Engineer: This site mixes greasy and aromatic side chains on strands with charged and polar ones on nearby loops and a helix. How does a nanobody cover the first kind while satisfying the second? The target is a DUF2188 domain-containing protein from Bradyrhizobium.

Target sequence: MAGVQYFVTRYKGQWAVSLKDVYSGPYATEQEAIGVAVESAHEQGQAGNDAQVLVQGHDNRFRSEWVYGCDPYPPG

Starting nanobody: QVQLQESGGGLVQAGGSLRLSCAASGNISSGAFMGWYRQAPGKEREFVAGIVFEVLLLYADSVKGRFTISRDNAKNTVYLQMNSLKPEDTAVYYCAVANPATSKLSGDADYWGQGTQVTVSS

Modelled complex:
């Protein structure tokens, strides 16, 4: 299934958003990075692509944070 | 079909500035990635900067803080403002469009412009 995955990752005490192998940031907070990623993922979904945002947790595992078509936009 | 037309390249002294423009014609999805790549003689083409919509701005580490990408969706046009230019920025700069669902972004894209030469003299 073709889709666009945005990864919100920790970056030197701040945050970054990765898309494929390129990066956006830094962002001062996790929520700021999530906000940018979700806005971009929402536009991808409006354009017909599957899209989701994943966030790096303290254990370096990624959790699903937002999925187009499943979670509300704007997020609550 | 998408056609891309770059402009704004040229010769500039180190420390100078240039602004590249890329006008796209045809149907570009609102979700499409638009970006700039560059290729110096004898080297592989490399990612420089990209933008998804007007929201997500992406930069290679080598240009971060010096280059700024922007997009005018109404005109399907992407701009690259290049400041503090260095001789190692000398290359042919290519505009490209990709679908981030299916393409790698660091080295590949769906549509390419013809390129514009940027030469930075010391």
């Amino acid at each position: 299934m073709a889709g666009v995955q945005y990864f919100v990752t920790r970056y030197k005490g701040q945050w970054a958003v990765s898309l494929k192998d390129v990066y956006s940031g830094p962002y001062a907070t996790e929520q700021e990075a999530i906000g940018v990623a979700v806005e971009s993922a929402h536009e991808q979904g409006q354009a017909g692509n599957d899209a989701q945002v994943l966030v790096q947790g303290h254990d370096n595992r990624f959790r699903s944070e937002w999925v187009y078509g499943c979670d509300p936009y704007p997020p609550g | 079909q998408v056609q891309l037309q770059e402009s704004g390249g040229g010769l500039v002294q180190a420390g100078g500035s240039l602004r590249l423009s890329c006008a796209a014609s045809g149907n570009i999805s609102s979700g499409a990635f638009m970006g700039w790549y560059r290729q110096a003689p004898g080297k592989e083409r490399e990612f420089v900067a990209g933008i998804v919509f007007e929201v997500l701005l992406l930069y290679a580490d080598s240009v971060k803080g010096r280059f700024t990408i922007s997009r005018d969706n109404a005109k399907n046009t992407v701009y690259l403002q290049m400041n503090s230019l260095k001789p190692e920025d000398t290359a042919v700069y290519y505009c490209a469009v990709a679908n981030p669902a299916t393409s790698k972004l660091s080295g590949d894209a769906d549509y390419w412009g013809q390129g514009t030469q940027v030469t930075v003299s010391s």

Analyst: All structures and effects here come from computed models judged at the interface, not from measurement. Numbering is sequential along each chain, not an antibody scheme. Initially, the binder's CDR2 lies along target residues Val22 to Ser24 and reaches the helix, CDR3 meets Val4 and Leu19 to Val22, and CDR1 touches Gln44.

Engineer: What does P100I do in CDR3?

Analyst: It is predicted to destabilize the complex greatly. The binder's Pro100 rests against target Val4 and Leu19, with a backbone hydrogen bond to Lys20. Isoleucine keeps that packing and reaches Gln44, but the hydrogen bond disappears. Proline's ring may hold the loop in a shape that allows it.

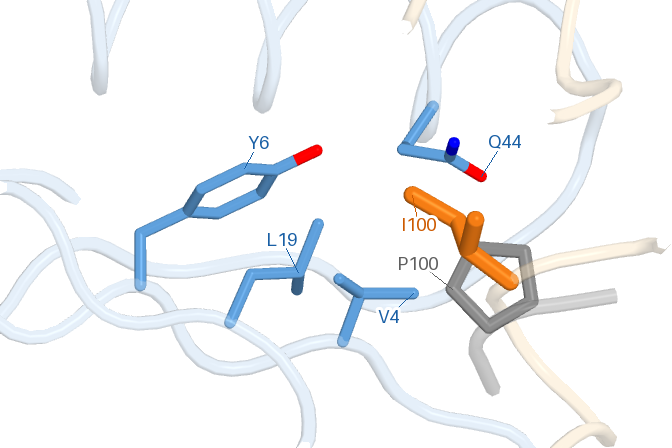
P100I beside target Val4, Tyr6, Leu19 and Gln44, with the old side chain gray, the new one orange and target residues blue. These views use one predicted model apiece and draw its polar contacts as dashes; the description keeps to bonds found in a majority of the models.

Engineer: And V52Y, in CDR2?

Analyst: Predicted binding is sharply reduced. Val52 only grazes target Tyr6, Leu19, Ser40 and Gln44. The mutant cannot be placed reliably, so its contacts are unknown, but tyrosine may be too large for that space.

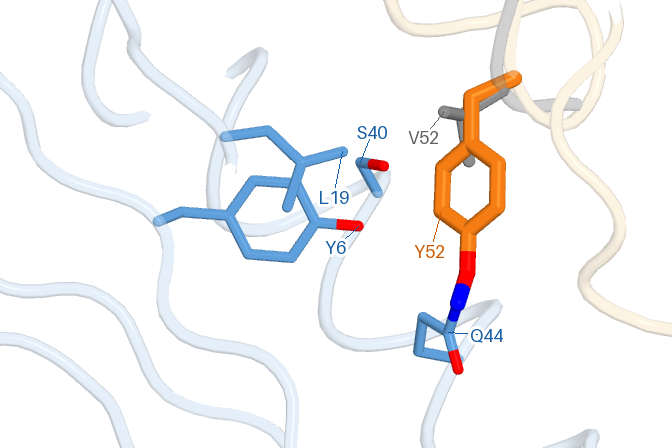
V52Y with target Tyr6, Leu19, Ser40 and Gln44.

Engineer: How does L105H fare in CDR3?

Analyst: The predicted effect is strongly negative. Leu105 nestles against target Leu19, Lys20 and Val22, whereas the histidine mutant has no dependable pose. A polar ring probably suits this largely hydrocarbon surface poorly.

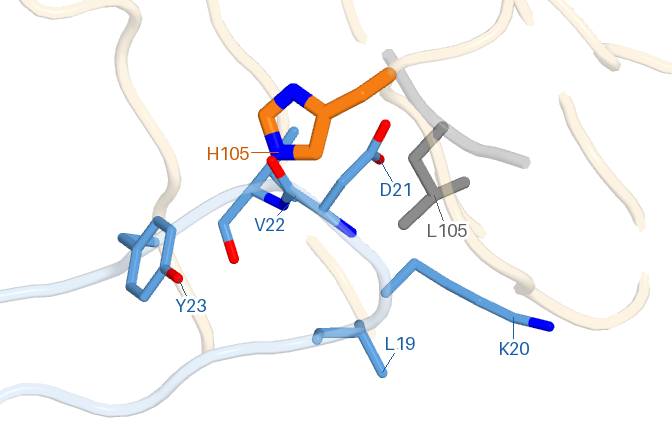
L105H, laid onto the earlier design's pose, with target Leu19 through Tyr23.

Engineer: What about S103T, in the same loop?

Analyst: Predicted binding is essentially unchanged. Either residue just brushes target Lys20. The binder's Lys104 gains a salt bridge to Asp21 while its Pro100 leaves Val4, changes that may offset each other. The starting design remains the current lead.

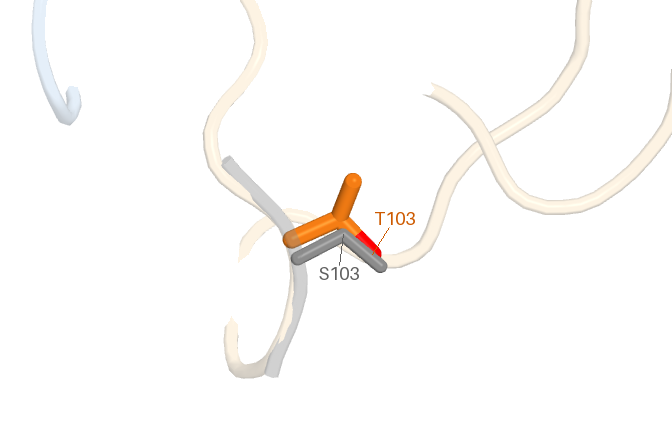
S103T, with no target residue close enough to be drawn.

Engineer: What happens with L58F in CDR2?

Analyst: This mutant is predicted to bind much more tightly, and becomes the current lead. Leu58 lies against target Val22, Tyr23 and Ser24; phenylalanine keeps these and adds Leu19, which the binder's Leu56 gives up. The binder's Phe33 also meets Val22, and its Ala101 forms a backbone hydrogen bond to Lys20. The broader ring seems to cover this hydrophobic patch more fully.

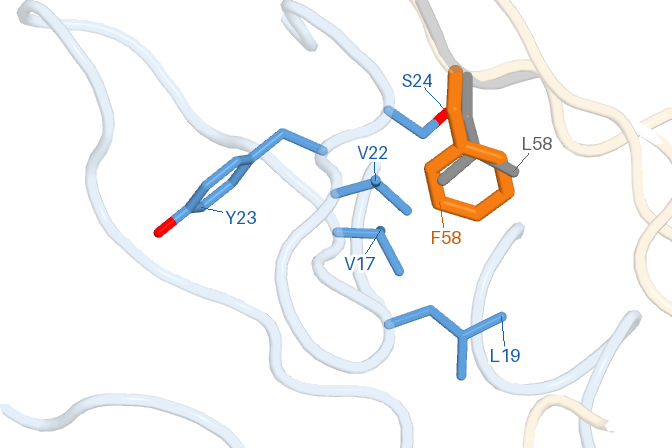
L58F with target Val17, Leu19, Val22, Tyr23 and Ser24.

Engineer: With Phe58 in place, what does S106V do in CDR3?

Analyst: It is predicted to destabilize the complex substantially. Ser106 hydrogen-bonds to target Asp21 through both backbone and side chain. Valine keeps the backbone bond but offers only hydrocarbon in place of the hydroxyl, a likely mismatch for an acidic residue. The binder's Pro100 also loses Val4, and its Lys104 loses Asp21.

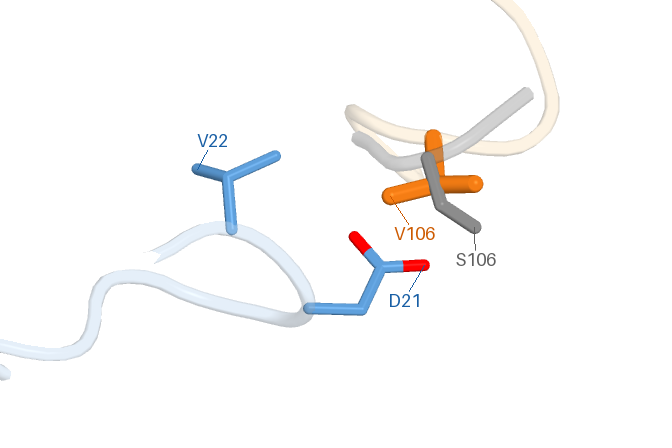
S106V with target Asp21 and Val22.

Engineer: And F53G, in CDR2?

Analyst: Predicted binding stays about level, so the current lead stands. Phe53 leans on Glu43 and Gln44 of the target helix, while glycine scarcely reaches Glu43. The binder's Glu54 gains a backbone hydrogen bond to Glu43, which may compensate for the missing ring.

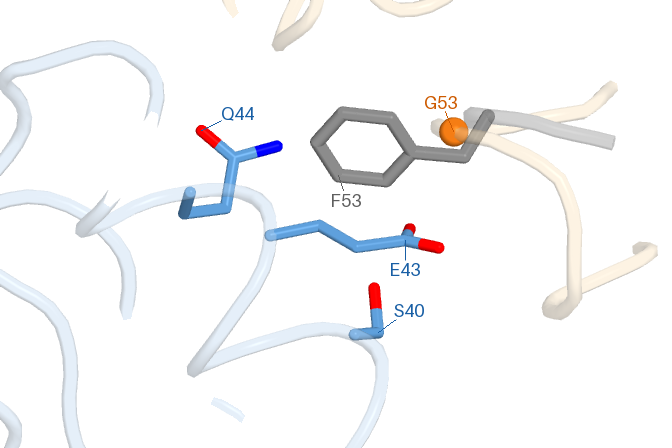
F53G with target Ser40, Glu43 and Gln44.

Engineer: What does S103T do now that the binder carries Phe58?

Analyst: Again the predicted effect is neutral, and serine stays. Both side chains only skim target Lys20, and this time no other contacts shift.

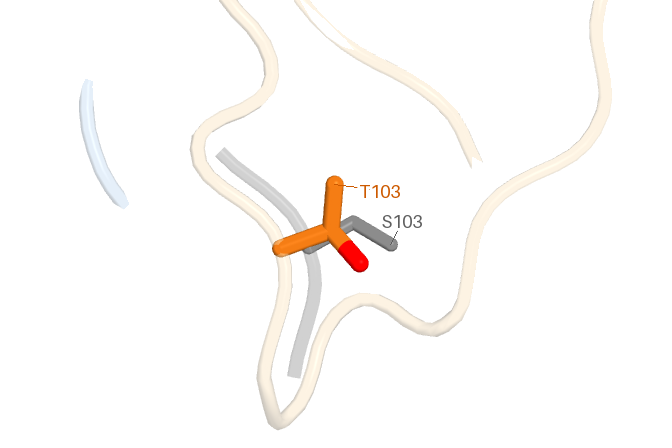
S103T in the Phe58 design, with no target residue near enough to be drawn.

Engineer: And S103I?

Analyst: That mutant is predicted to bind far more weakly. Isoleucine presses against target Lys20, and the binder's Leu105 gains Asp21 but loses Leu19. Binder residues Phe33 and Lys104 also lose Val22 and Asp21, respectively. Since threonine is tolerated, the larger, greasier side chain may be pulling the loop out of position.

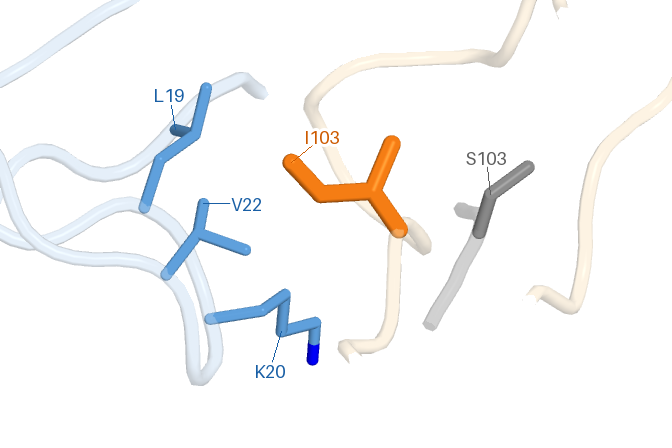
S103I with target Leu19, Lys20 and Val22.

Engineer: What comes of V55T in CDR2?

Analyst: Predicted binding is improved, making this the current lead. Val55 rests on target Glu39, whereas threonine only grazes Glu43, and the binder's Pro100 loses Leu19. These contacts do not explain the gain.

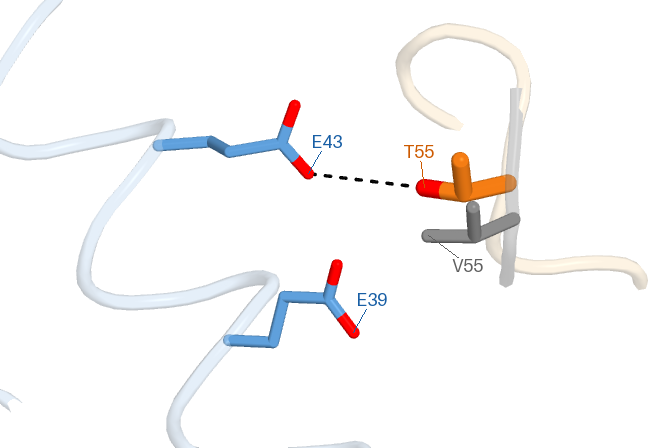
V55T with target Glu39 and Glu43.

Engineer: With Phe58 and Thr55 carried forward, what about K104S in CDR3?

Analyst: The predicted effect is negligible, and lysine stays. Lys104 lies against target Asp21, while serine hardly reaches Lys20 or Asp21. The binder's Leu105 also loses its backbone hydrogen bond to Asp21. Positive charge here appears dispensable.

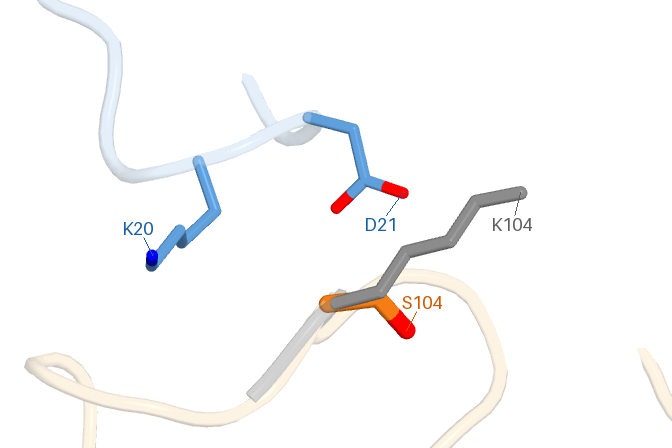
K104S with target Lys20 and Asp21.

Engineer: What does T55L do in CDR2?

Analyst: It leaves predicted binding about the same, so threonine stays. Leucine turns a glancing contact into packing against target Glu39, Ser40 and Glu43, and the binder's Leu56 trades Ser24 for Val17, Val36 and Ser40. Wider contact brings no predicted gain. And because leucine matches threonine, polarity alone cannot explain threonine's advantage over valine.

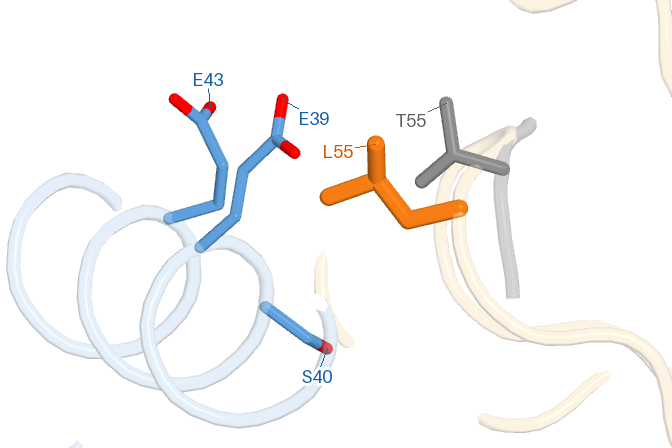
T55L with target Glu39, Ser40 and Glu43.

Engineer: And V52L, in that loop?

Analyst: Predicted binding hardly moves, and the current lead holds. Leucine settles against target Tyr6 and Leu19, which valine only approaches, and the binder's Pro100 regains Leu19. There seems to be room for a slightly larger aliphatic group, though apparently not for tyrosine.

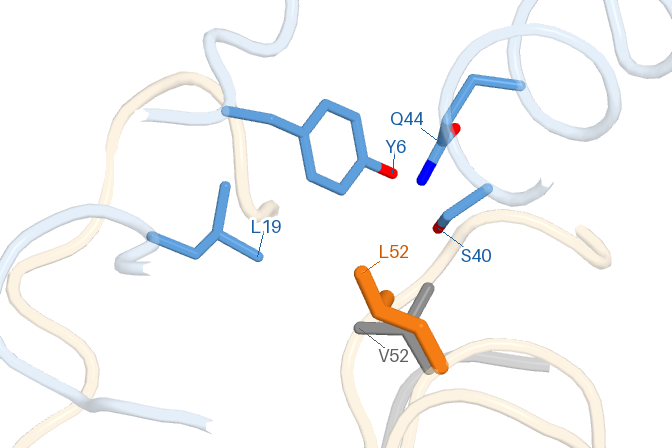
V52L with target Tyr6, Leu19, Ser40 and Gln44.

Engineer: How does G31F fare in CDR1?

Analyst: The predicted effect is heavily negative. Gly31 makes a backbone hydrogen bond to target Gln44, whereas phenylalanine finds no lasting contact. Elsewhere, binder Phe33 loses Val22 and Ala101 loses Val4, although Pro100 gains Leu19 and Ser106 packs against Asp21. Glycine may permit a close approach or backbone shape that phenylalanine cannot.

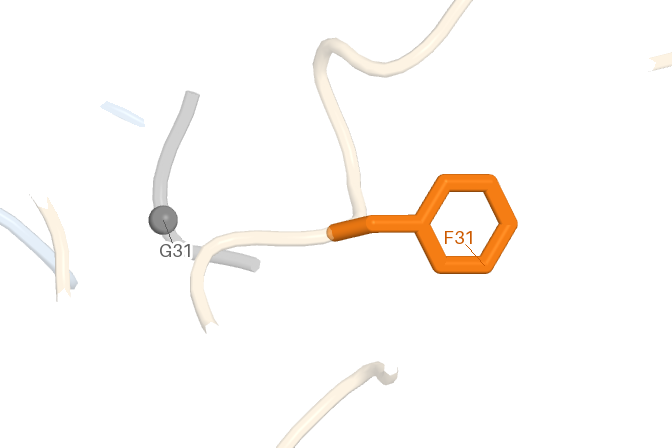
G31F, with the old binder laid onto the new pose and no target residue close enough to be drawn.

Engineer: What about T102D in CDR3?

Analyst: Predicted binding is effectively unchanged, and the substitution is not kept. Like threonine, aspartate only brushes target Lys20. No salt bridge appears, despite the opposite charges.

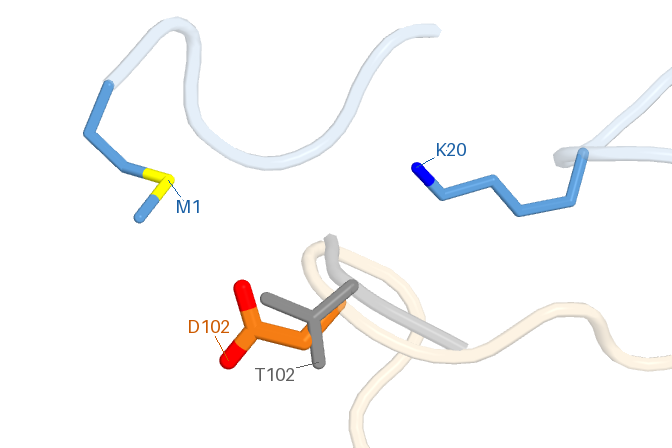
T102D with target Met1 and Lys20.

Engineer: And F58Y, in CDR2?

Analyst: It is predicted to destabilize the complex severely. Phe58 covers target Leu19, Val22, Tyr23 and Ser24, but the tyrosine mutant has no trustworthy pose. The added hydroxyl may be crowded or buried without a partner, though that remains uncertain.

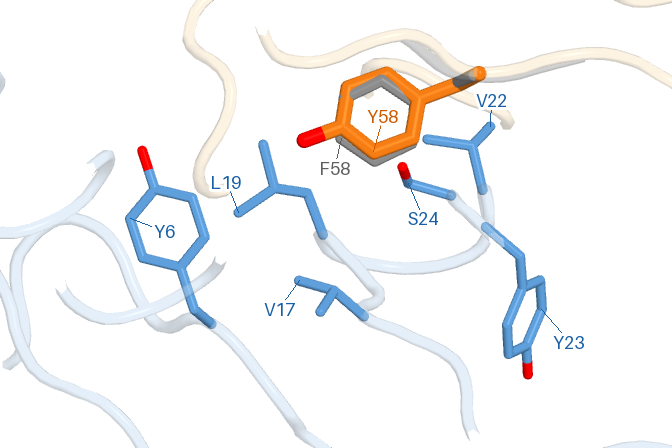
F58Y, laid onto the earlier design's pose, with target Tyr6, Val17, Leu19, Val22, Tyr23 and Ser24.

Engineer: Which design comes out best overall?

Analyst: The one carrying L58F and V55T. It is predicted to bind much more tightly than the starting design, with a confidently modelled interface.

Final sequence: QVQLQESGGGLVQAGGSLRLSCAASGNISSGAFMGWYRQAPGKEREFVAGIVFETLLFYADSVKGRFTISRDNAKNTVYLQMNSLKPEDTAVYYCAVANPATSKLSGDADYWGQGTQVTVSS

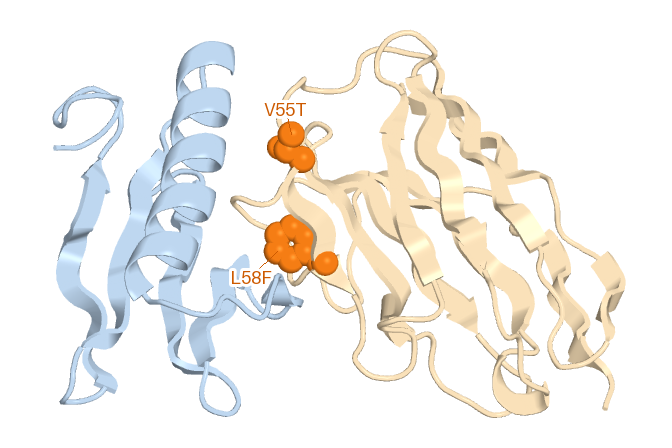
The final complex, with the target pale blue, the binder pale orange and side chains that differ from the start as orange spheres.

Engineer: So what does this target want from a binder?

Analyst: The predictions favor nonpolar cover for target Leu19 and Val22, supplied by binder Phe58 and Leu105, with Phe33 and Phe47 also meeting Val22. Around that patch they favor Ser106's hydroxyl for target Asp21, Gly31's backbone for Gln44, and proline at binder position 100. The final model also has backbone hydrogen bonds from binder Leu57 to Ser24 and Ala101 to Lys20, and binder Asp61 engages Tyr11 and Lys12, though no substitution tests those positions.

Threonine or leucine is favored over valine at binder position 55. Position 52 accepts valine or leucine, 103 accepts serine or threonine, and 53, 102 and 104 each tolerate the replacement tried. The predictions argue against polar rings at 58 and 105, bulky aromatics at 31 and 52, isoleucine at 100 and 103, and valine at 106. Extra contact alone does not reliably improve predicted binding, especially when it displaces the contacts already there.